Biochemist: The target is a single-stranded DNA-binding protein from Rhabditomorpha: MLRSALTIPRLTVRSFSLSTRAASEAPSKKDVEDLFSEKPQDNKRSSFSKNHVEIVGGVAADPFHKLGQNNRGFTILNVITNNRYKLANGEFAESKERHTITFFGKKADYVAQNIKKGNRVMIEGRLHYSGGQLLENGDRTPKQTHIHGDNIQSLAPAKN

The starting design is a 64-residue minibinder: GDEDEEKREDLFVEMYTIIMNALSDRSDEEMDEMFDKMLDLFDENEDPDIIWDRFLKILREFLS

The two are predicted to dock like this:
């Protein structure tokens, strides 16, 4: 017998019925001081967030890798994804998207040593937004989106 | 700590993009020199705003 029902992971849902603090007491002096503190409060105000990107595609060019003097390295990888869609006339078309992923540290070294143009890869990462830097003339650089790479796996080319 | 490192990483991506857009017609040696100078800014483990100001100075020298 396969263990299908027992192997499904269960997410622990954080459930807060009522904060015992919120309904029954006036705030203490410490609670008021914490309100005006810029330090993070150690209370139950944190919430779940998810920022996750998963990309499966082909590597468009050999990785661009540089290693700095403090052994700080980076690698930039460009991955192409294809989206096939149906036109109104019943024929299929394709659109391509190029994704730029940046890896830092030891992951950057791994990518530079093991990934080449033409490999198929699965990448996990996070969306980041940068830009808005002040230029000397008072203008700001445009906002831009980029992907910080967290994980990468080379896929077997013959089966995928 | 980790927040400053993420800011440095974001700034790096912006600086890389500027170099690729503004200097794309330069020789491979000039581009490699510019990237080496860029990387040296991050080896200082410095405040991101200071890194940005130094980058603008290097870029101005390179464009002059």
């Amino acid at each position: 017998m396969l263990r299908s029902a027992l192997t499904i992971p269960r997410l622990t849902v954080r459930s807060f019925s009522l904060s015992t603090r919120a309904a029954s007491e006036a705030p203490s002096k410490k609670d008021v001081e914490d309100l005006f503190s810029e330090k993070p409060q150690d209370n139950k105000r944190s919430s779940f967030s998810k920022n996750h990107v998963e990309i499966v595609g082909g590597v468009a060019a050999d990785p661009f890798h540089k290693l700095g003097q403090n052994n700080r390295g980076f690698t930039i990888l460009n991955v192409i994804t294809n989206n096939r869609y149906k036109l109104a006339n019943g024929e299929f078309a394709e659109s391509k998207e190029r994704h730029t992923i940046t890896f830092f540290g030891k992951k950057a070294d791994y990518v530079a040593q093991n990934i080449k143009k033409g490999n198929r890869v699965m990448i996990e990462g996070r969306l980041h937004y940068s830009g808005g830097q002040l230029l000397e003339n008072g203008d700001r650089t445009p906002k831009q989106t980029h992907i910080h790479g967290d994980n990468i796996q080379s896929l077997a080319p013959a089966k995928n | 700590g980790d927040e400053d490192e993420e800011k440095r990483e974001d700034l790096f991506v912006e600086m890389y993009t500027i170099i690729m857009n503004a200097l794309s017609d330069r020789s491979d040696e000039e581009m490699d020199e510019m990237f080496d100078k860029m990387l040296d800014l991050f080896d200082e483990n410095e405040d991101p705003d200071i890194i940005w100001d130094r980058f603008l100075k290097i870029l101005r020298e390179f464009l002059s």

How does it sit?

Structural biologist: Its first helix lies across the target's strands, with V13 against target T102 and H146, F12 against target F74 and F104, and E5 and E6 forming salt bridges with target R72 and R126. The second helix covers target F64, K66 and F74, and the third reaches target Q133 and E136. All structures and effects here come from prediction, without experimental confirmation. Each mutant is compared with the best design so far, the template.

Biochemist: What does F35->R do, in the second helix?

Structural biologist: It is computed to be unfavorable. F35 rests on target F64, and with arginine the model cannot place the binder reliably. A positive charge probably suits this aromatic patch poorly.

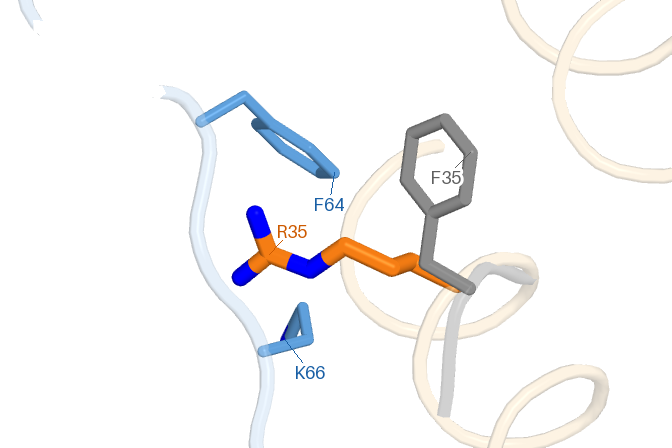
F35->R on the template's pose near target F64 and K66, with the old side chain gray, the new orange and target residues blue. Throughout, dashed lines are the polar contacts of just the one model drawn; the text follows the consensus of the predictions, so the two can differ.

Biochemist: And N21->Q with K57->R?

Structural biologist: The pair scores above the template and replaces it. N21, in the first helix, has no stable contact, but as the pose shifts, the longer glutamine hydrogen-bonds to target Q144 and the backbone of target P142. Position 57, in the third helix, makes no lasting contact either way. Q21 is the likelier contributor, though neither change is tested alone.

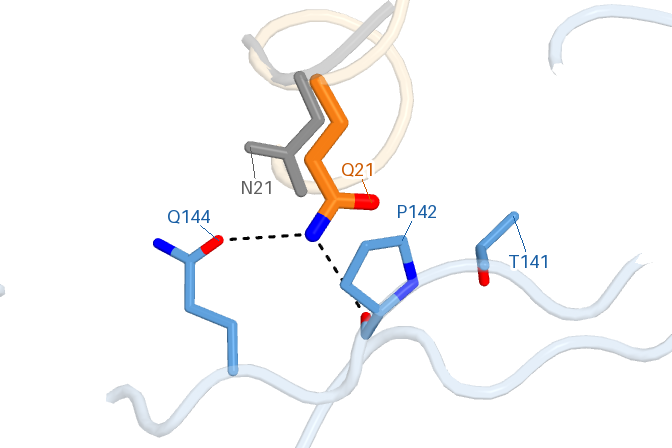
N21->Q beside target T141, P142 and Q144.

Biochemist: What about D36->Y with D53->L?

Structural biologist: That mutant is a far poorer predicted binder, with no dependable pose. Tyrosine cannot keep the salt bridge from D36 to target K66, while D53, in the third helix, has no steady partner. The lost charge pair is a plausible cause, but both changes could contribute.

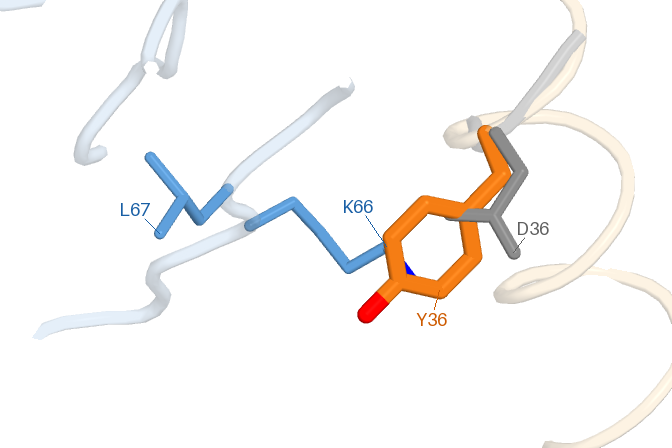
D36->Y on the template's pose near target K66 and L67.

Biochemist: How does V13->M fare?

Structural biologist: It scores below the template. V13 nestles among target T102, F104, H128 and H146, and the methionine mutant finds no convincing placement. The longer side chain may not fit with these neighbors.

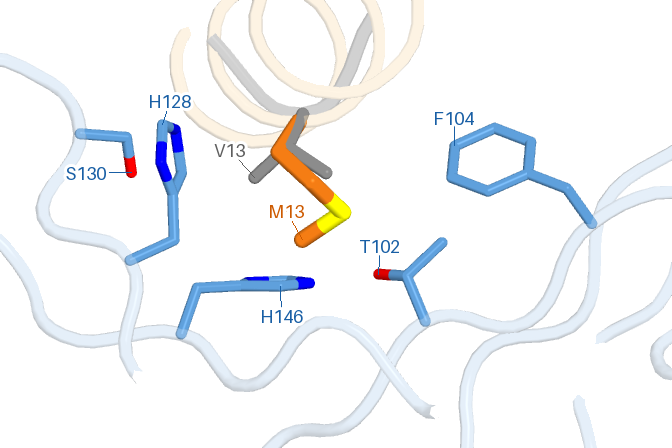
V13->M on the template's pose among target T102, F104, H128, S130 and H146.

Biochemist: And V13->S?

Structural biologist: It is far less likely to bind, by the model, and its pose is also uncertain. Small, polar serine presumably gives up the nonpolar contact valine makes with those residues.

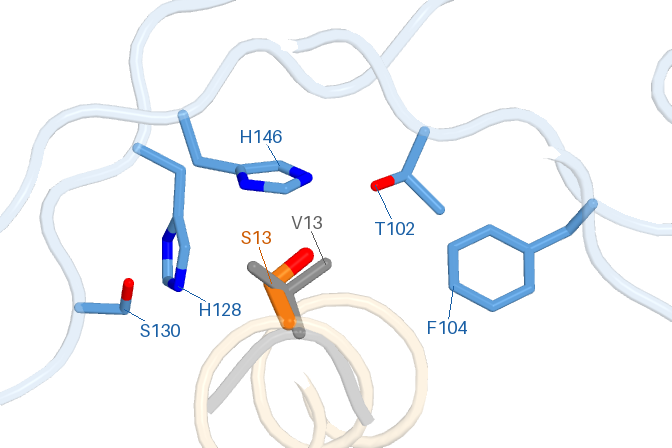
V13->S on the template's pose among target T102, F104, H128, S130 and H146.

Biochemist: What comes of D10->N, E14->D and R57->K?

Structural biologist: They score about level with the template, which stays. N10 gives up a salt bridge to target R126 but hydrogen-bonds to target H148. The shorter D14 bonds to target H128 instead of the backbone of target G131, and position 57 remains unengaged. The pose shifts and E5 loses target R72, so gains and losses may cancel.

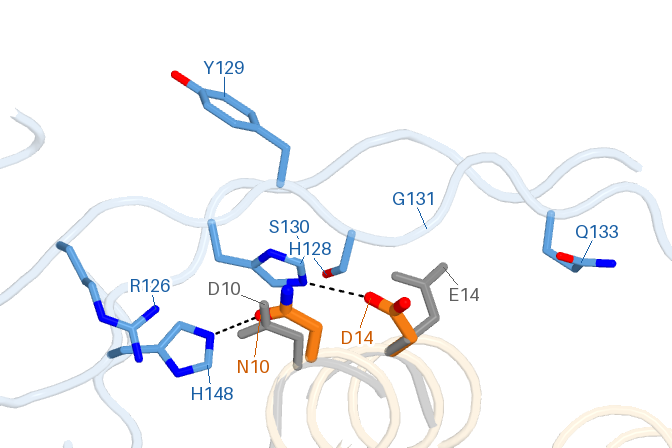
E14->D and D10->N near target R126, H128, G131 and H148.

Biochemist: What about I58->V, in the third helix?

Structural biologist: It is computed to be strongly unfavorable, leaving no trustworthy pose. I58 has no steady contact with the target, so the interface does not explain this.

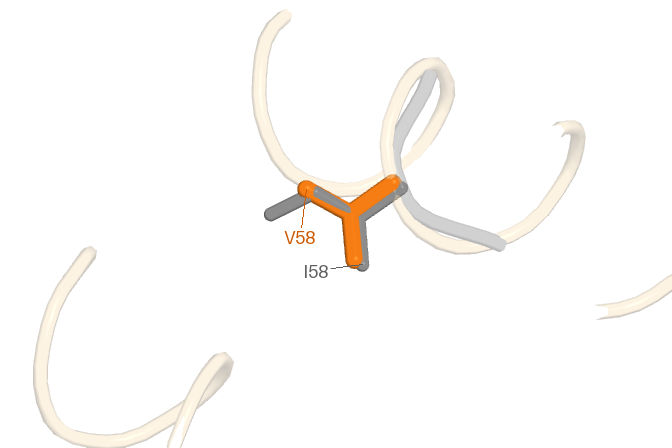
I58->V on the template's pose, with no target residue close enough to draw.

Biochemist: Back in the first helix, what does F12->M do?

Structural biologist: It gives a better predicted binder and becomes the template. Phenylalanine lies against target F74 and F104, whereas methionine touches target R72 and F104. The pose shifts, and D10 gains a hydrogen bond to target H128 while E6 loses target R126. A flexible nonpolar chain may let the helix settle more comfortably.

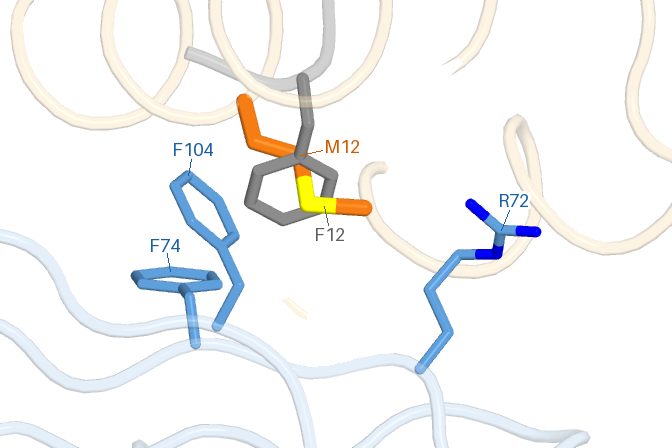
F12->M beside target R72, F74 and F104.

Biochemist: And N45->T, in the loop after the second helix?

Structural biologist: This mutant scores above the template and is carried forward. N45 hydrogen-bonds to target R72, and threonine has no steady partner. However, D43 now forms a salt bridge with that arginine, E6 regains target R126, and M12 moves from target R72 to F74. Releasing the arginine may free it for a better partner.

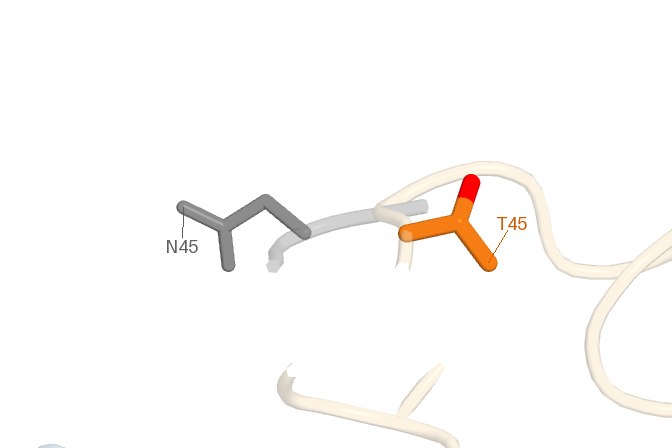
N45->T, with no target residue close enough to draw.

Biochemist: How does V13->M do on this template?

Structural biologist: It is computed to be unfavorable. Methionine keeps valine's contacts with target F104 and H146 and adds target H128 and H148, but leaves target T102. The pose shifts, and D10 loses its hydrogen bond to target H128. The larger side chain may be displacing its neighbors.

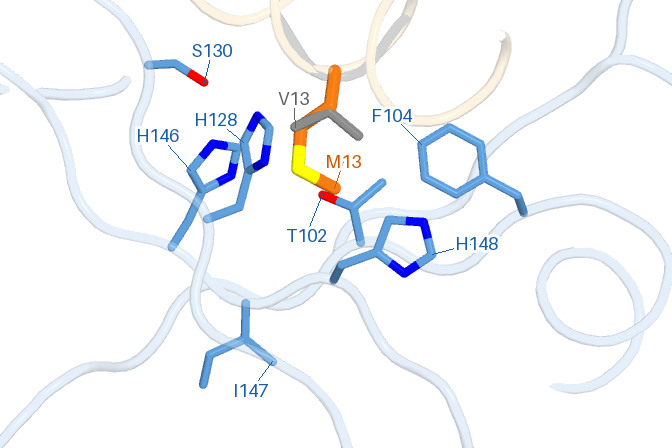
V13->M among target T102, F104, H128, H146 and H148.

Biochemist: What about D10->Y, V13->M and E14->D together?

Structural biologist: That mutant is more likely to bind, by the model, and is the new template. Y10 trades aspartate's hydrogen bonds to target H128, H146 and H148 for ring contacts with H128 and H148 and a hydrogen bond to target R126. In the shifted pose, M13 keeps target T102 while reaching H128, I147 and H148. D14 bonds to target H128 and S130 in place of G131 and T141. Since methionine alone scores lower, the neighbors probably fit as a set.

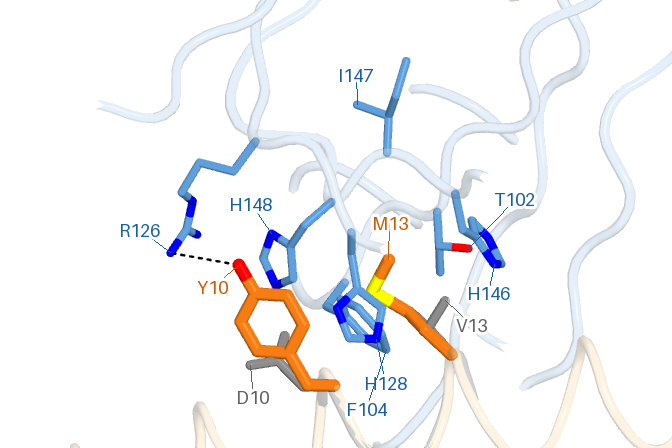
V13->M and D10->Y near target T102, F104, R126, H128, H146 and H148.

Biochemist: And S24->F, D28->W and M31->W, around the start of the second helix?

Structural biologist: They make a poorer predicted binder. F24 touches target L11, W28 target L6 and F64, and W31 target L6 instead of I8. Target R10 loses both the salt bridge from D28 and the backbone hydrogen bond from S24. The aromatic contacts apparently do not repay those losses.

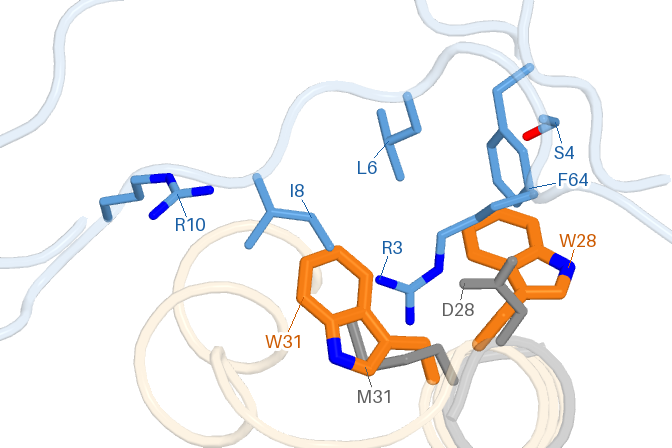
D28->W and M31->W near target L6, I8, R10 and F64.

Biochemist: What does E44->Q do, at the end of that helix?

Structural biologist: It is computed to be roughly neutral, so the template stays. Neither side chain holds on to the target, which suggests this charge matters little.

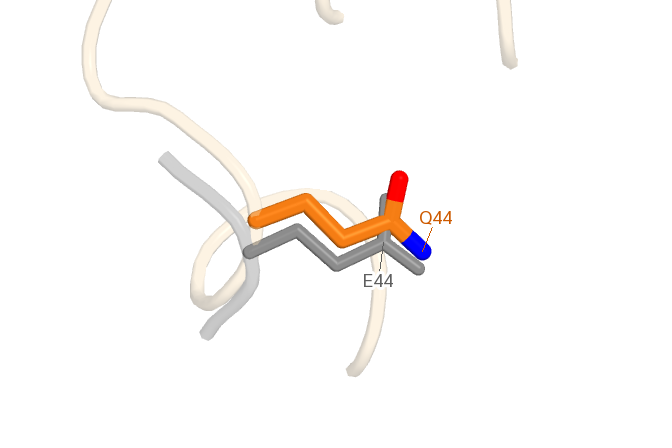
E44->Q, with no target residue close enough to draw.

Biochemist: What about M12->Y, M31->D and L63->W?

Structural biologist: The mutant scores far below the template. Y12 keeps target F104 but loses methionine's contacts with target R72 and F74. D31 abandons target I8, and position 63, in the third helix, is unengaged either way. Lost nonpolar packing is a plausible cause, though no single change can be blamed.

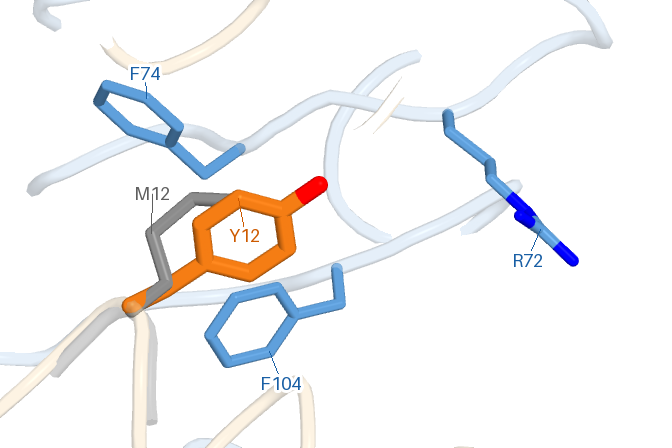
M12->Y beside target R72, F74 and F104.

Biochemist: And D14->H with A22->N, both in the first helix?

Structural biologist: Together they are computed to be highly unfavorable. The pose shifts, and H14 touches target P40 in place of aspartate's hydrogen bonds to target H128 and S130. N22 only grazes target P27 and L35, where alanine has no stable contact. Losing the acidic anchor probably matters, and E6 also loses its salt bridge to target R126.

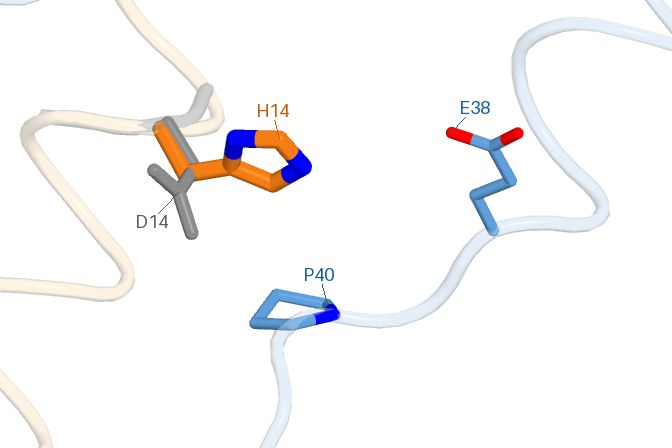
D14->H near target E38 and P40.

Biochemist: How do S24->A, K37->I and I58->S fare?

Structural biologist: They yield a better predicted binder, which becomes the template. A24 keeps the loop's backbone hydrogen bond to target R10, which needs no serine hydroxyl. Positions 37 and 58 have no steady target contact before or after. Elsewhere, Y16 gains hydrogen bonds to target T102 and H146, but it also does so in the lower-scoring mutant with F24, W28 and W31. The contacts leave the gain unexplained, especially given the result for valine at 58.

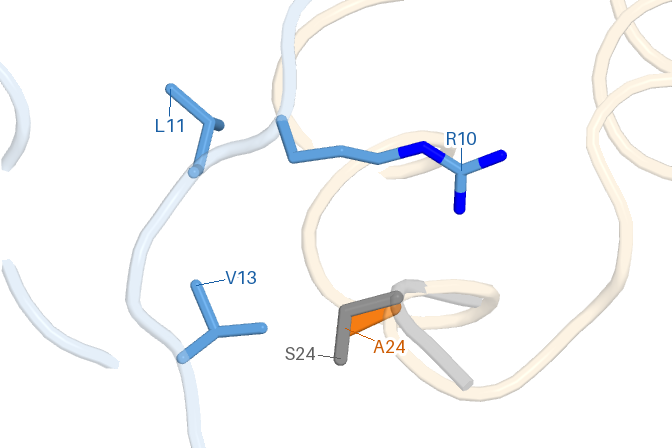
S24->A beside target R10, L11 and V13.

Biochemist: What about M12->L, M13->K and M38->I?

Structural biologist: That mutant is much less likely to bind, by the model, and cannot be placed with confidence. M12 and M38 both lie against target F74, and M13 sits among target T102, F104, H128, H146 and H148. Burying a charged lysine there is probably costly, though the branched replacements could also contribute.

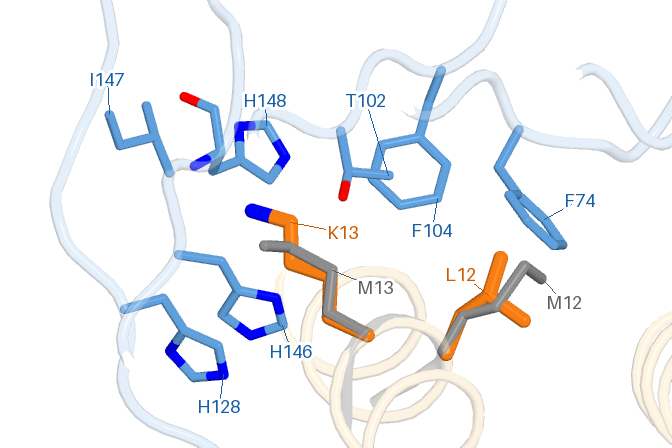
M13->K and M12->L on the template's pose near target F74, T102, F104, H128, H146 and H148.

Biochemist: And M12->I, M20->I and L56->F?

Structural biologist: The combination scores below the template and adopts a different pose. I12 loses methionine's contacts with target R72, F74 and F104. Position 20, in the first helix, moves from target L11 to F64 and I76. Position 56, in the third, moves from target T20 to G131, T141, P142 and Q144. The new packing seems not to make up for the old.

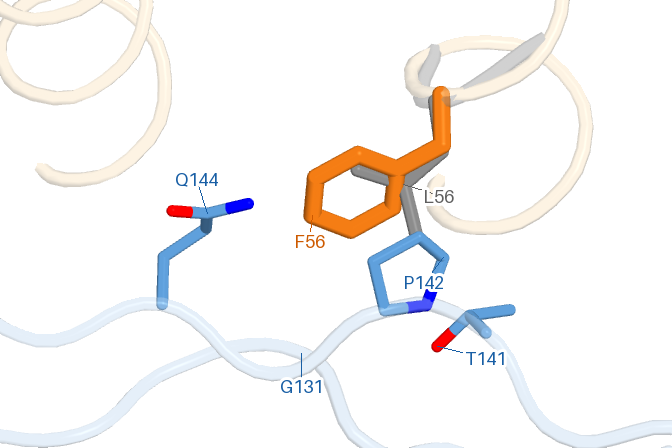
L56->F near target G131, T141, P142 and Q144.

Biochemist: Which design comes out best overall?

Structural biologist: The one carrying D10->Y, F12->M, V13->M, E14->D, N21->Q, S24->A, K37->I, N45->T, K57->R and I58->S. It is a far better predicted binder than the start, with a confidently modelled interface.

Its sequence is: GDEDEEKREYLMMDMYTIIMQALADRSDEEMDEMFDIMLDLFDETEDPDIIWDRFLRSLREFLS

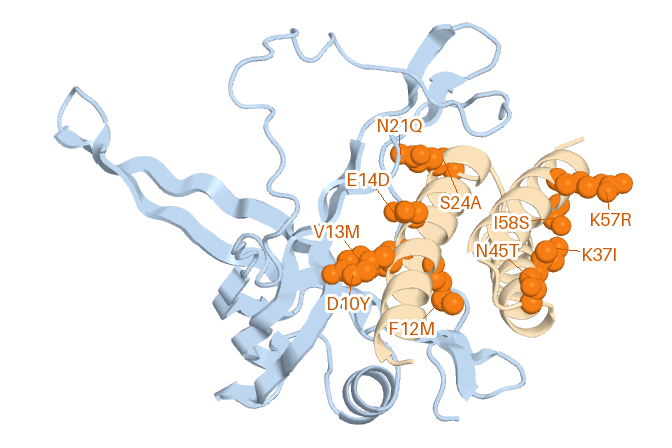
The whole final complex, with the target pale blue, the binder pale orange and side chains that differ from the start as orange spheres.

Biochemist: So what does this target want from a binder?

Structural biologist: The predictions favor a first helix with a nonpolar center and polar edges. That means flexible methionine at 12, against target R72, F74 and F104, and methionine at 13 when accompanied by Y10 and D14, which engage target R126, H128, S130 and H148. Y16 and Q21 add hydrogen bonds farther along.

In the second helix, the predictions favor keeping F35, M38 and L39 over the patch around target F64 and F74, and M31 against target I8. Acidic side chains meet the surrounding positive charges: E5 and D43 with target R72, E6 with R126, D28 with R10, and D32 and D36 with K66.

They disfavor serine at 13, arginine at 35, and combinations that put lysine at 13, replace M12, or swap the aspartates at 14, 28 or 36 for rings. Extra contacts alone are no guide, and a change that scores lower by itself can be part of a better predicted binder when its neighbors change too.